Designing an antibody against enterobactin esterase

The target, enterobactin/ferric enterobactin esterase from Enterobacteriaceae, has this sequence: MTALKVGSESWWQSKHGPEWQRLNDEMFEVTFWWRDPQGSEEYSTIKRVWVYITGVTDHHQNSQPQSMQRIAGTNVWQWKTQLNANWRGSYCFIPTERDDIFSVPSPDRLELREGWRKLLPRR

The starting antibody Fv has these heavy (HC) and light (LC) variable domains: VH: QVQLQQPGAELVKPGTSMKLSCKASGYVFVDYMMHWVKQRPGQGLEWIGMIYPSSGFTKYNENFKSKATLTVDKSSSTAYMQFSSLTSEDSAVYYCVRDALDEVAGSYPWGYWGQGTTLTVSS VL: DIVLTQSPASLAVSLGQRATISCRASESVILSGIDRLHWYQQKPGQPPKLLIFRADVLESGIPVRFSGSGSRTDFTLTINPVEADDVATYYCHQNRRPPFTFGSGTKLEIK

The predicted pose of the binder on its target:
């Protein structure tokens, strides 16, 4: 079976949420994807895709803001983290055209809650 | 093989509206940006705007924002450019252009052009 | 807007000689380390045809006598040796950011 071109319609249709890879008995590496509706970096004005995820970036771990990284030349933004195997929570992504720390949204803002998702199943 | 099929010529009266078509084949239509370019006789090339068929995202040259509207029909793999209120200054050849995606390099020069539609606006 | 200034506007070159066409951008066309500057050939009644992309990469099927050089703001298209089939107008083009723009063109003729 031929590998799908990253960021193509077929590639995106193959994605059914975050992808979990077991590292050991306690931890998973989780890969998150966000589809840029404006295409690749030549066209898109999106400079950051801020990541909010329970226990990593929000109310418990907000010492440093985190953004997804674009896979160069594609409409794909990617972010990886490690989560405990028993982790449960929500996540969302906030795209912005600003490339500075002052564009980081407050985790308590109502618009962020529209993006919250329950990660089930996670293993 | 990639093909962008455009009507060869259109003759219209001033003040009317007109919709030019660009039928794509030989590739996955929604995966690639479609651009439109104007060339008046003996003059250079002007970028009109672009549409990303997968999301419907558009971006226009400011000089054409009030003149042209870009749309697509995904089911027929056809891109359209609609003119509002034609004048004699709109007489030109109009090209549709697909980005030439290089799966490895991620750079998308404009490698595939339609043959152009010669639009004549005449009383 | 990124303005592309081509020179000369027209150029007459003997068969077998070298033609040099210049394109200067009003600001850098580098995005993610790549020069987003491309060269096209256009013959009457035809759409533009891609020759060189990303400043210096030869498109498939284009003769090696075409070459591109330069970076950031200053770019050159070289045709060496010039052949009769090269009679055309040549354009540079940037896709660094919208609005995407073209140079005004250089018409090449044989002396």
């Amino acid at each position: 079976m031929t590998a799908l071109k990253v960021g193509s319609e077929s590639w995106w249709q193959s994605k059914h949420g975050p992808e979990w890879q077991r590292l050991n008995d306690e931890m998973f590496e989780v890969t998150f994807w966000w589809r840029d509706p404006q295409g690749s970096e030549e066209y898109s004005t999106i400079k950051r895709v801020w990541v909010y995820i329970t226990g990593v970036t929000d109310h418990h771990q907000n010492s440093q803001p985190q953004s997804m990284q674009r896979i160069a030349g594609t409409n794909v933004w990617q972010w990886k983290t490690q989560l405990n195997a028993n982790w449960r929570g929500s996540y969302c992504f906030i795209p912005t055209e600003r490339d500075d720390i002052f564009s980081v949204p407050s985790p308590d803002r109502l618009e962020l809650r529209e993006g919250w998702r329950k990660l089930l199943p996670r293993r | 093989q990639v093909q962008l099929q455009q009507p060869g010529a259109e003759l219209v009266k001033p003040g009317t509206s007109m919709k030019l078509s660009c039928k794509a084949s030989g590739y996955v239509f929604v995966d690639y940006m479609m651009h439109w370019v104007k060339q008046r006789p003996g003059q250079g090339l002007e970028w009109i705007g672009m549409i990303y068929p997968s999301s419907g995202f558009t971006k226009y040259n400011e000089n054409f924002k009030s003149k042209a509207t870009l749309t697509v029909d995904k089911s027929s793999s056809t891109a359209y450019m609609q003119f509002s209120s034609l004048t004699s200054e709109d007489s030109a050849v109009y090209y549709c252009v697909r980005d030439a995606l290089d799966e490895v390099a991620g750079s998308y020069p404009w490698g595939y052009w339609g043959q152009g539609t010669t639009l004549t606006v005449s009383s | 807007d990124i303005v592309l200034t081509q020179s000369p506007a027209s150029l007459a070159v003997s068969l077998g000689q070298r033609a040099t066409i210049s394109c200067r951008a009003s600001e850098s066309v580098i995005l993610s380390g790549i020069d987003r500057l491309h060269w096209y050939q256009q013959k009457p009644g035809q759409p533009p045809k891609l020759l060189i992309f990303r400043a210096d990469v030869l498109e498939s099927g284009i003769p090696v006598r075409f070459s591109g050089s330069g970076s950031r703001t200053d770019f050159t298209l070289t045709i060496n040796p010039v052949e009769a089939d090269d009679v055309a107008t040549y354009y540079c083009h940037q896709n660094r950011r919208p609005p995407f723009t073209f140079g005004s063109g250089t018409k090449l003729e044989i002396k």

The site consists mostly of target loops, chiefly Asp36 to Tyr43 and the stretch around Gly73, with Glu9 on a helix and Arg35 on a strand. Residues marked HC or LC are the antibody's, numbered sequentially along each chain, and unmarked ones are the target's. All structures and binding outcomes here are computed, not measured. Each mutant is built on and compared with the working design, the best so far.

What does HC G106A/S107A do in CDR-H3? The mutant ranks worse. HC Gly106 grazes Glu42 and Gly73, and HC Ser107 grazes Glu42. Afterwards, only a faint touch between HC Ala106 and Glu42 remains. Such marginal contacts explain little, though the edits may alter the loop's preferred shape.

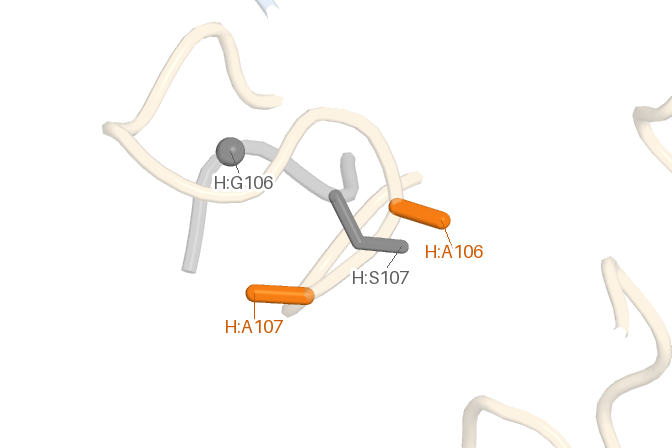
HC G106A/S107A, with the old binder laid onto the new pose and no target residue near enough to draw; in close-ups, old side chains are gray, new ones orange and target residues blue. In every panel, a dashed line is a polar contact in that particular model; a bond that most other predictions lack is treated as absent in the text.

How does HC M33G with LC P98Y fare? It is a far poorer predicted binder. HC Met33, in CDR-H1, rests against Tyr43, while LC Pro98, in CDR-L3, only brushes Glu42. The mutant cannot be placed reliably. Glycine removes a packing surface and tyrosine adds bulk where proline constrained a loop, so either could be responsible.

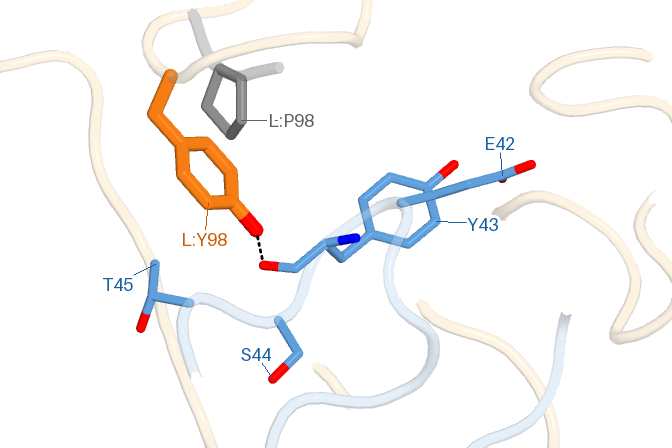
LC P98Y with target Glu42, Tyr43, Ser44 and Thr45.

What about HC M33H alone? This ranks better and becomes the working design. HC His33 still packs against Tyr43, and it adds a hydrogen bond to the backbone of Gln38. Its ring offers both a flat face and polar nitrogens, which probably suits a spot between an aromatic side chain and exposed backbone.

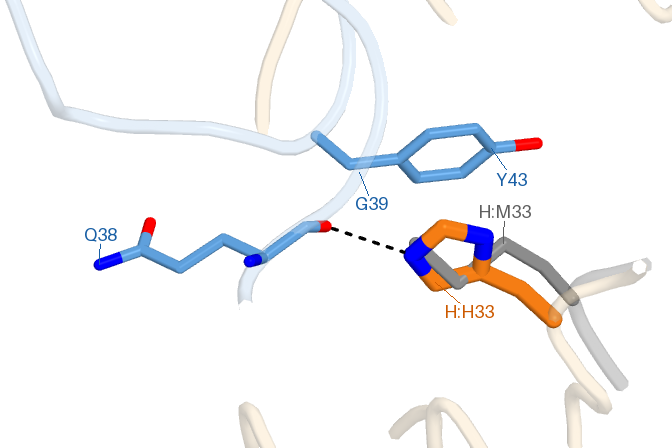
HC M33H with target Gln38, Gly39 and Tyr43.

Where does HC H33R/S54Q lead? The ranking falls far, so HC His33 stays. The edits replace that histidine and HC Ser54 of CDR-H2, which in the working design hydrogen-bonds to Arg35. No dependable pose emerges. Both new side chains are longer and more flexible and may overshoot their partners, but their effects cannot be separated.

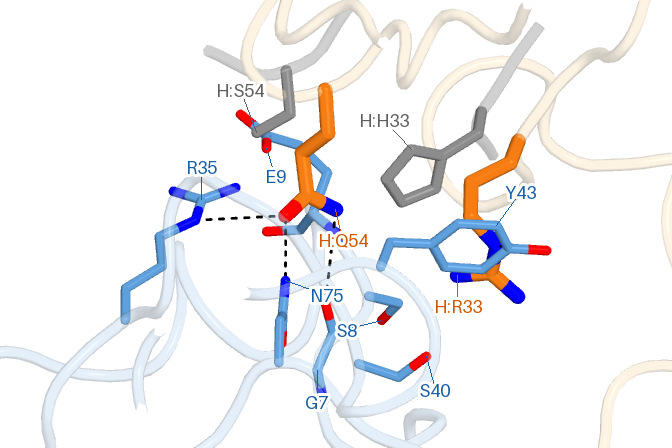
HC H33R/S54Q with target residues including Glu9, Arg35, Ser40 and Tyr43.

How does CDR-H2 respond to HC Y52I/S54A? This mutant ranks far worse. HC Tyr52 lies along Pro37, Gln38 and Gly39 and hydrogen-bonds to Asn75. Isoleucine has neither its ring nor its hydroxyl, and alanine cannot make the serine's bond to Arg35. These losses are plausible causes, although the mutant's position is too uncertain to confirm them.

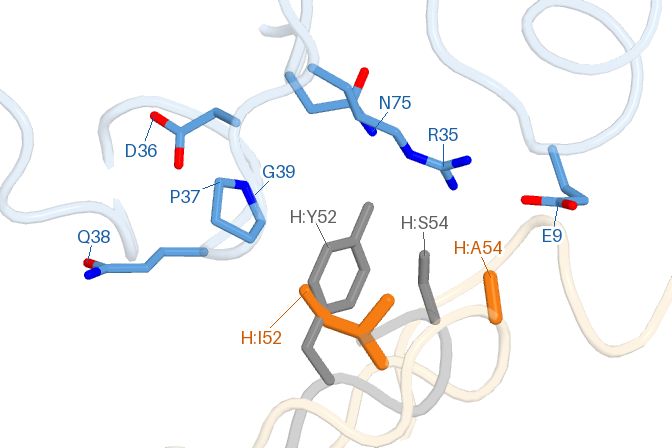
HC Y52I/S54A with target residues including Arg35, Pro37, Gln38, Gly39 and Asn75.

What happens with HC D31K, a charge reversal in CDR-H1? Predicted binding is far poorer. HC Asp31 sits against Ser8 and hydrogen-bonds to the backbone of Glu9, and with lysine the model finds no convincing arrangement. A positive charge near a glutamate looks attractive, but the existing bond is to backbone. A short carboxylate can accept a bond from a backbone amide, which lysine's side chain cannot.

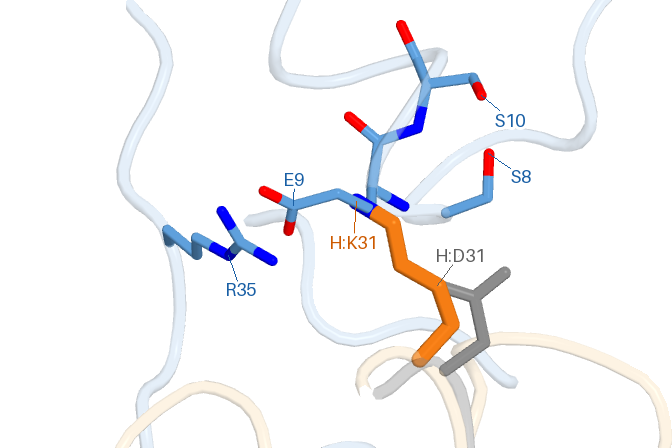
HC D31K laid onto the earlier design's pose, with target Ser8, Glu9, Ser10 and Arg35.

And HC Y52S together with LC L31A? The pair ranks far worse. Besides removing the tyrosine ring, it trims LC Leu31 of CDR-L1, which leans on Glu41 and Glu42. The resulting pose is unreliable. Shrinking side chains at both ends of the target loop may leave too little to hold it.

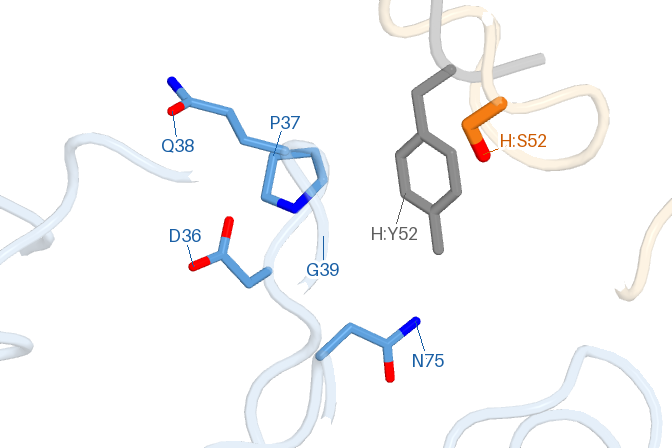
HC Y52S with target Asp36, Pro37, Gln38, Gly39 and Asn75.

What does HC Y52N do by itself? It makes a poorer predicted binder. HC Asn52 finds a hydrogen bond to the backbone of Pro37, but gives up the packing along Pro37 to Gly39 and the bond to Asn75. Since this edit stands alone, it suggests that a small polar group cannot replace tyrosine's breadth and reach.

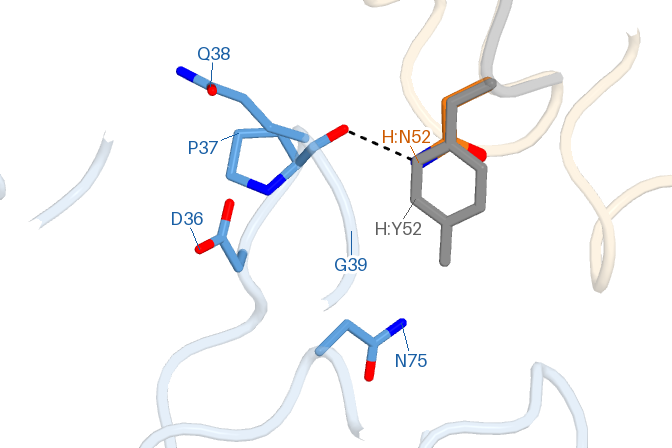
HC Y52N with target Asp36, Pro37, Gln38, Gly39 and Asn75.

How does HC S54N with LC S32G compare? It ranks worse. HC Asn54 hydrogen-bonds to Glu9 where the serine bonded to Arg35. In CDR-L1, LC Ser32 has a hydrogen bond to Glu41, whereas glycine makes no lasting contact. The switched partner, the missing hydroxyl or both may account for the decline.

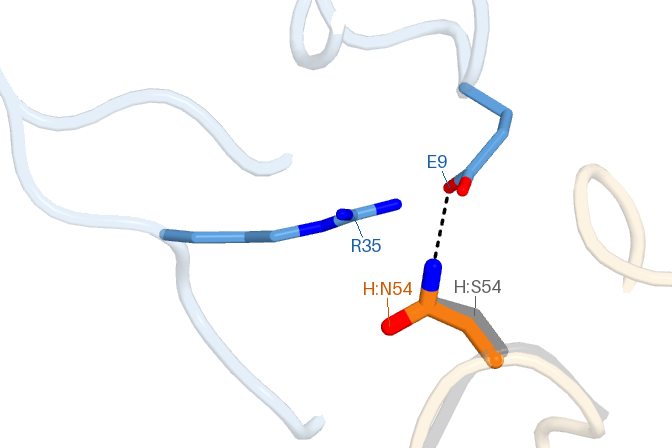
HC S54N with target Glu9 and Arg35.

What comes of HC H33W/G106I? The result is a far poorer predicted binder. HC Trp33 packs against Gln38 and Tyr43 but lacks histidine's backbone bond, and HC Ile106 merely skims Glu42. Elsewhere, HC Asp99 gains packing on Tyr43, LC Leu31 loses Glu41 and Glu42, and HC Asp31 comes close to the like charge of Glu9. The added bulk may shift the whole interface.

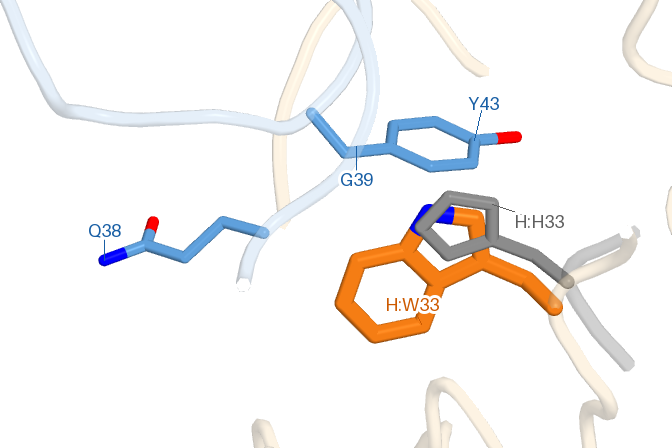
HC H33W with target Gln38, Gly39 and Tyr43.

What is the effect of HC V30I with LC F100R? The mutant ranks far worse. HC Val30, in CDR-H1, contacts Glu9, and LC Phe100, in CDR-L3, sits against Tyr43. The new complex is too uncertain to read. Putting a charge in place of an aromatic partner of Tyr43 seems the harsher change, but neither edit is tested alone.

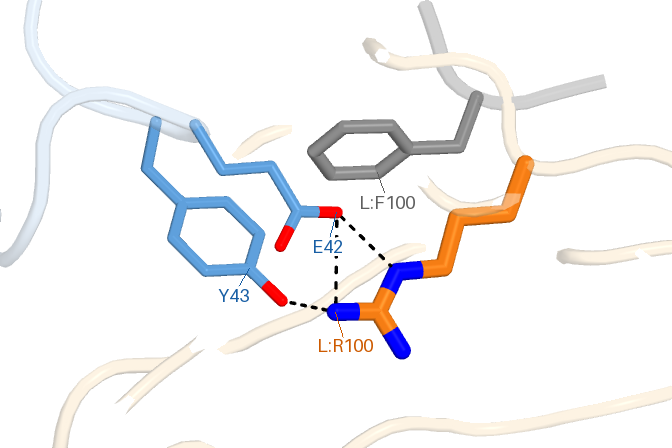
LC F100R with target Glu42 and Tyr43.

How does HC S54N do on its own? It ranks worse. HC Asn54 now hydrogen-bonds to both Glu9 and Arg35, and HC Asp99 gains packing against Tyr43. These contacts do not explain the decline, a reminder that extra modelled hydrogen bonds need not improve a design.

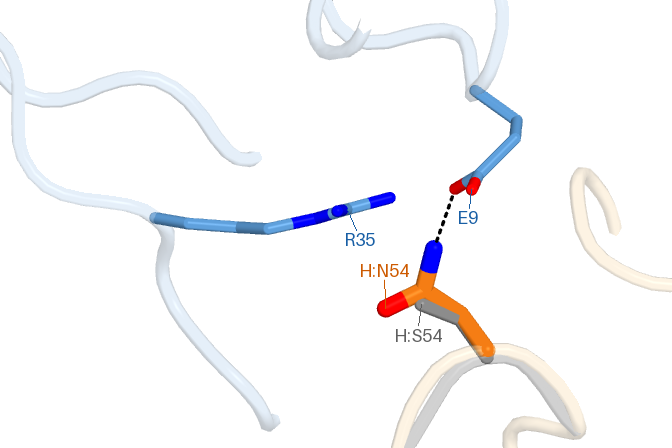
HC S54N as a single edit, with target Glu9 and Arg35.

What about HC H33F/M34I? This is a poorer predicted binder. HC Phe33 keeps the packing against Tyr43 but has no polar atom for the Gln38 backbone. HC position 34 holds no steady target contact before or after. HC Asp99 picks up packing on Tyr43, while LC Leu31 slips off Glu41. The outcome fits the idea that histidine's hydrogen bond matters, though the second edit could contribute.

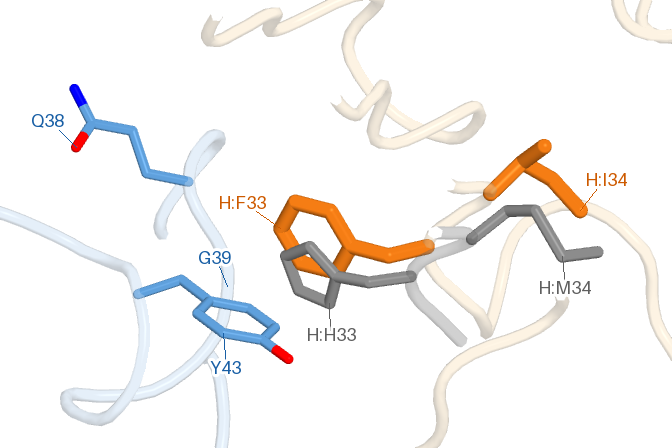
HC H33F/M34I with target Gln38, Gly39 and Tyr43.

Where does HC M50V with LC I34V land? It ranks better, and both edits enter the working design. In CDR-H2, HC Val50 packs against Tyr43 as methionine did, and HC His35 gains a hydrogen bond to that tyrosine. LC position 34, in CDR-L1, has no stable contact with the target in either form. The shorter HC side chain may let Tyr43 settle toward the histidine, but an indirect LC effect remains possible.

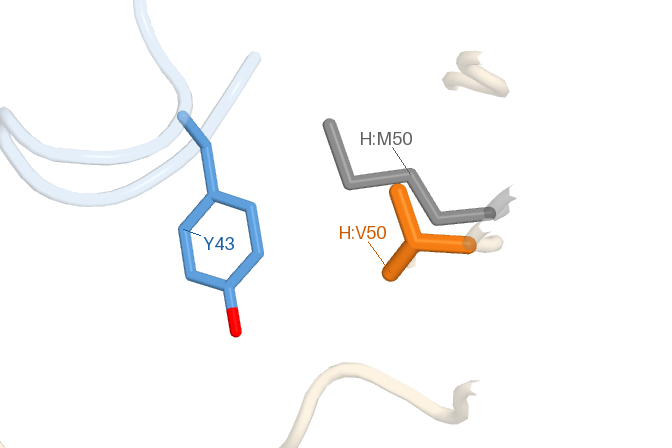
HC M50V with target Tyr43.

What does HC G106A/Y108W do? The mutant is a better predicted binder, and both edits are kept. Neither old CDR-H3 residue engages the target steadily in the working design. HC Ala106 now packs against Ala72. HC Trp108 lies on Glu42, bonds to it through its own backbone, and hydrogen-bonds to Ser40 and the backbone of Gly73. The large ring appears to bridge two target loops. HC G106A also appeared in a mutant that ranked worse, so its own contribution is unresolved.

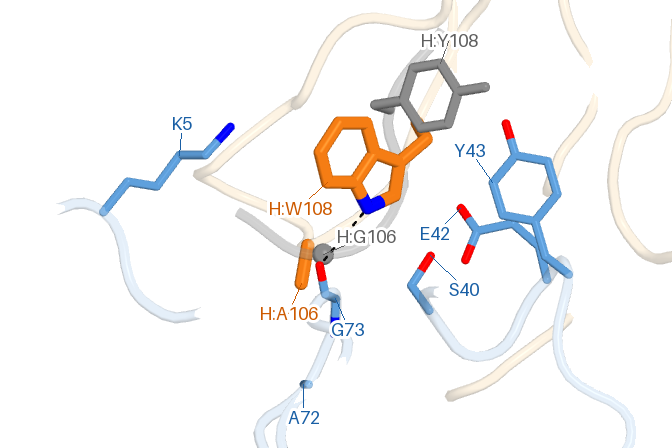
HC G106A/Y108W with target Lys5, Ser40, Glu42, Tyr43, Ala72 and Gly73.

The best design overall carries HC M33H/M50V/G106A/Y108W and LC I34V. It ranks far better than the start, and its interface is predicted with confidence.

Its sequence is: VH: QVQLQQPGAELVKPGTSMKLSCKASGYVFVDYHMHWVKQRPGQGLEWIGVIYPSSGFTKYNENFKSKATLTVDKSSSTAYMQFSSLTSEDSAVYYCVRDALDEVAASWPWGYWGQGTTLTVSS VL: DIVLTQSPASLAVSLGQRATISCRASESVILSGVDRLHWYQQKPGQPPKLLIFRADVLESGIPVRFSGSGSRTDFTLTINPVEADDVATYYCHQNRRPPFTFGSGTKLEIK

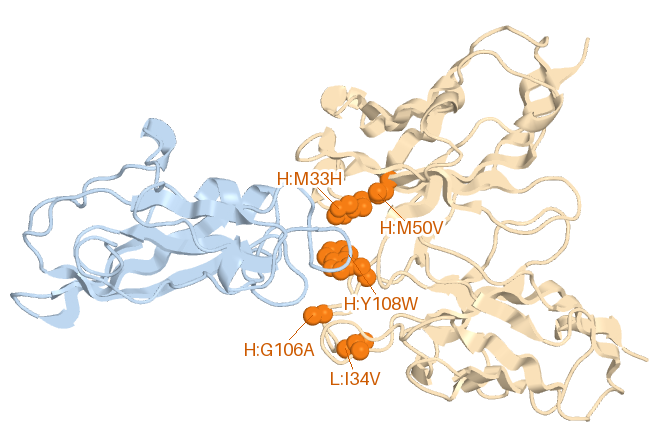
The whole final complex, with the target pale blue, the binder pale orange and side chains that differ from the start as orange spheres.

The predictions favor surrounding Tyr43 with rings and polar partners: HC His33, HC His35, HC Asp99 and LC Phe100, with a compact valine nearby at HC position 50. Histidine seems to suit HC position 33 because it also bonds to the Gln38 backbone. The Pro37 to Gly39 stretch favors the broad ring of HC Tyr52, supported by HC Ser55 and HC Phe57. Around Glu42, the favored design uses HC Trp108 alongside HC Ala106, packing from LC Leu31 and a salt bridge from LC Arg36. Near Glu9, it keeps the short HC Val30 and HC Asp31.

The predictions disfavor lysine at HC position 31, asparagine in place of HC Ser54, and smaller side chains at HC position 52. On the weaker evidence of paired edits, they also argue against glycine or bulkier residues at HC position 33 and arginine at LC position 100.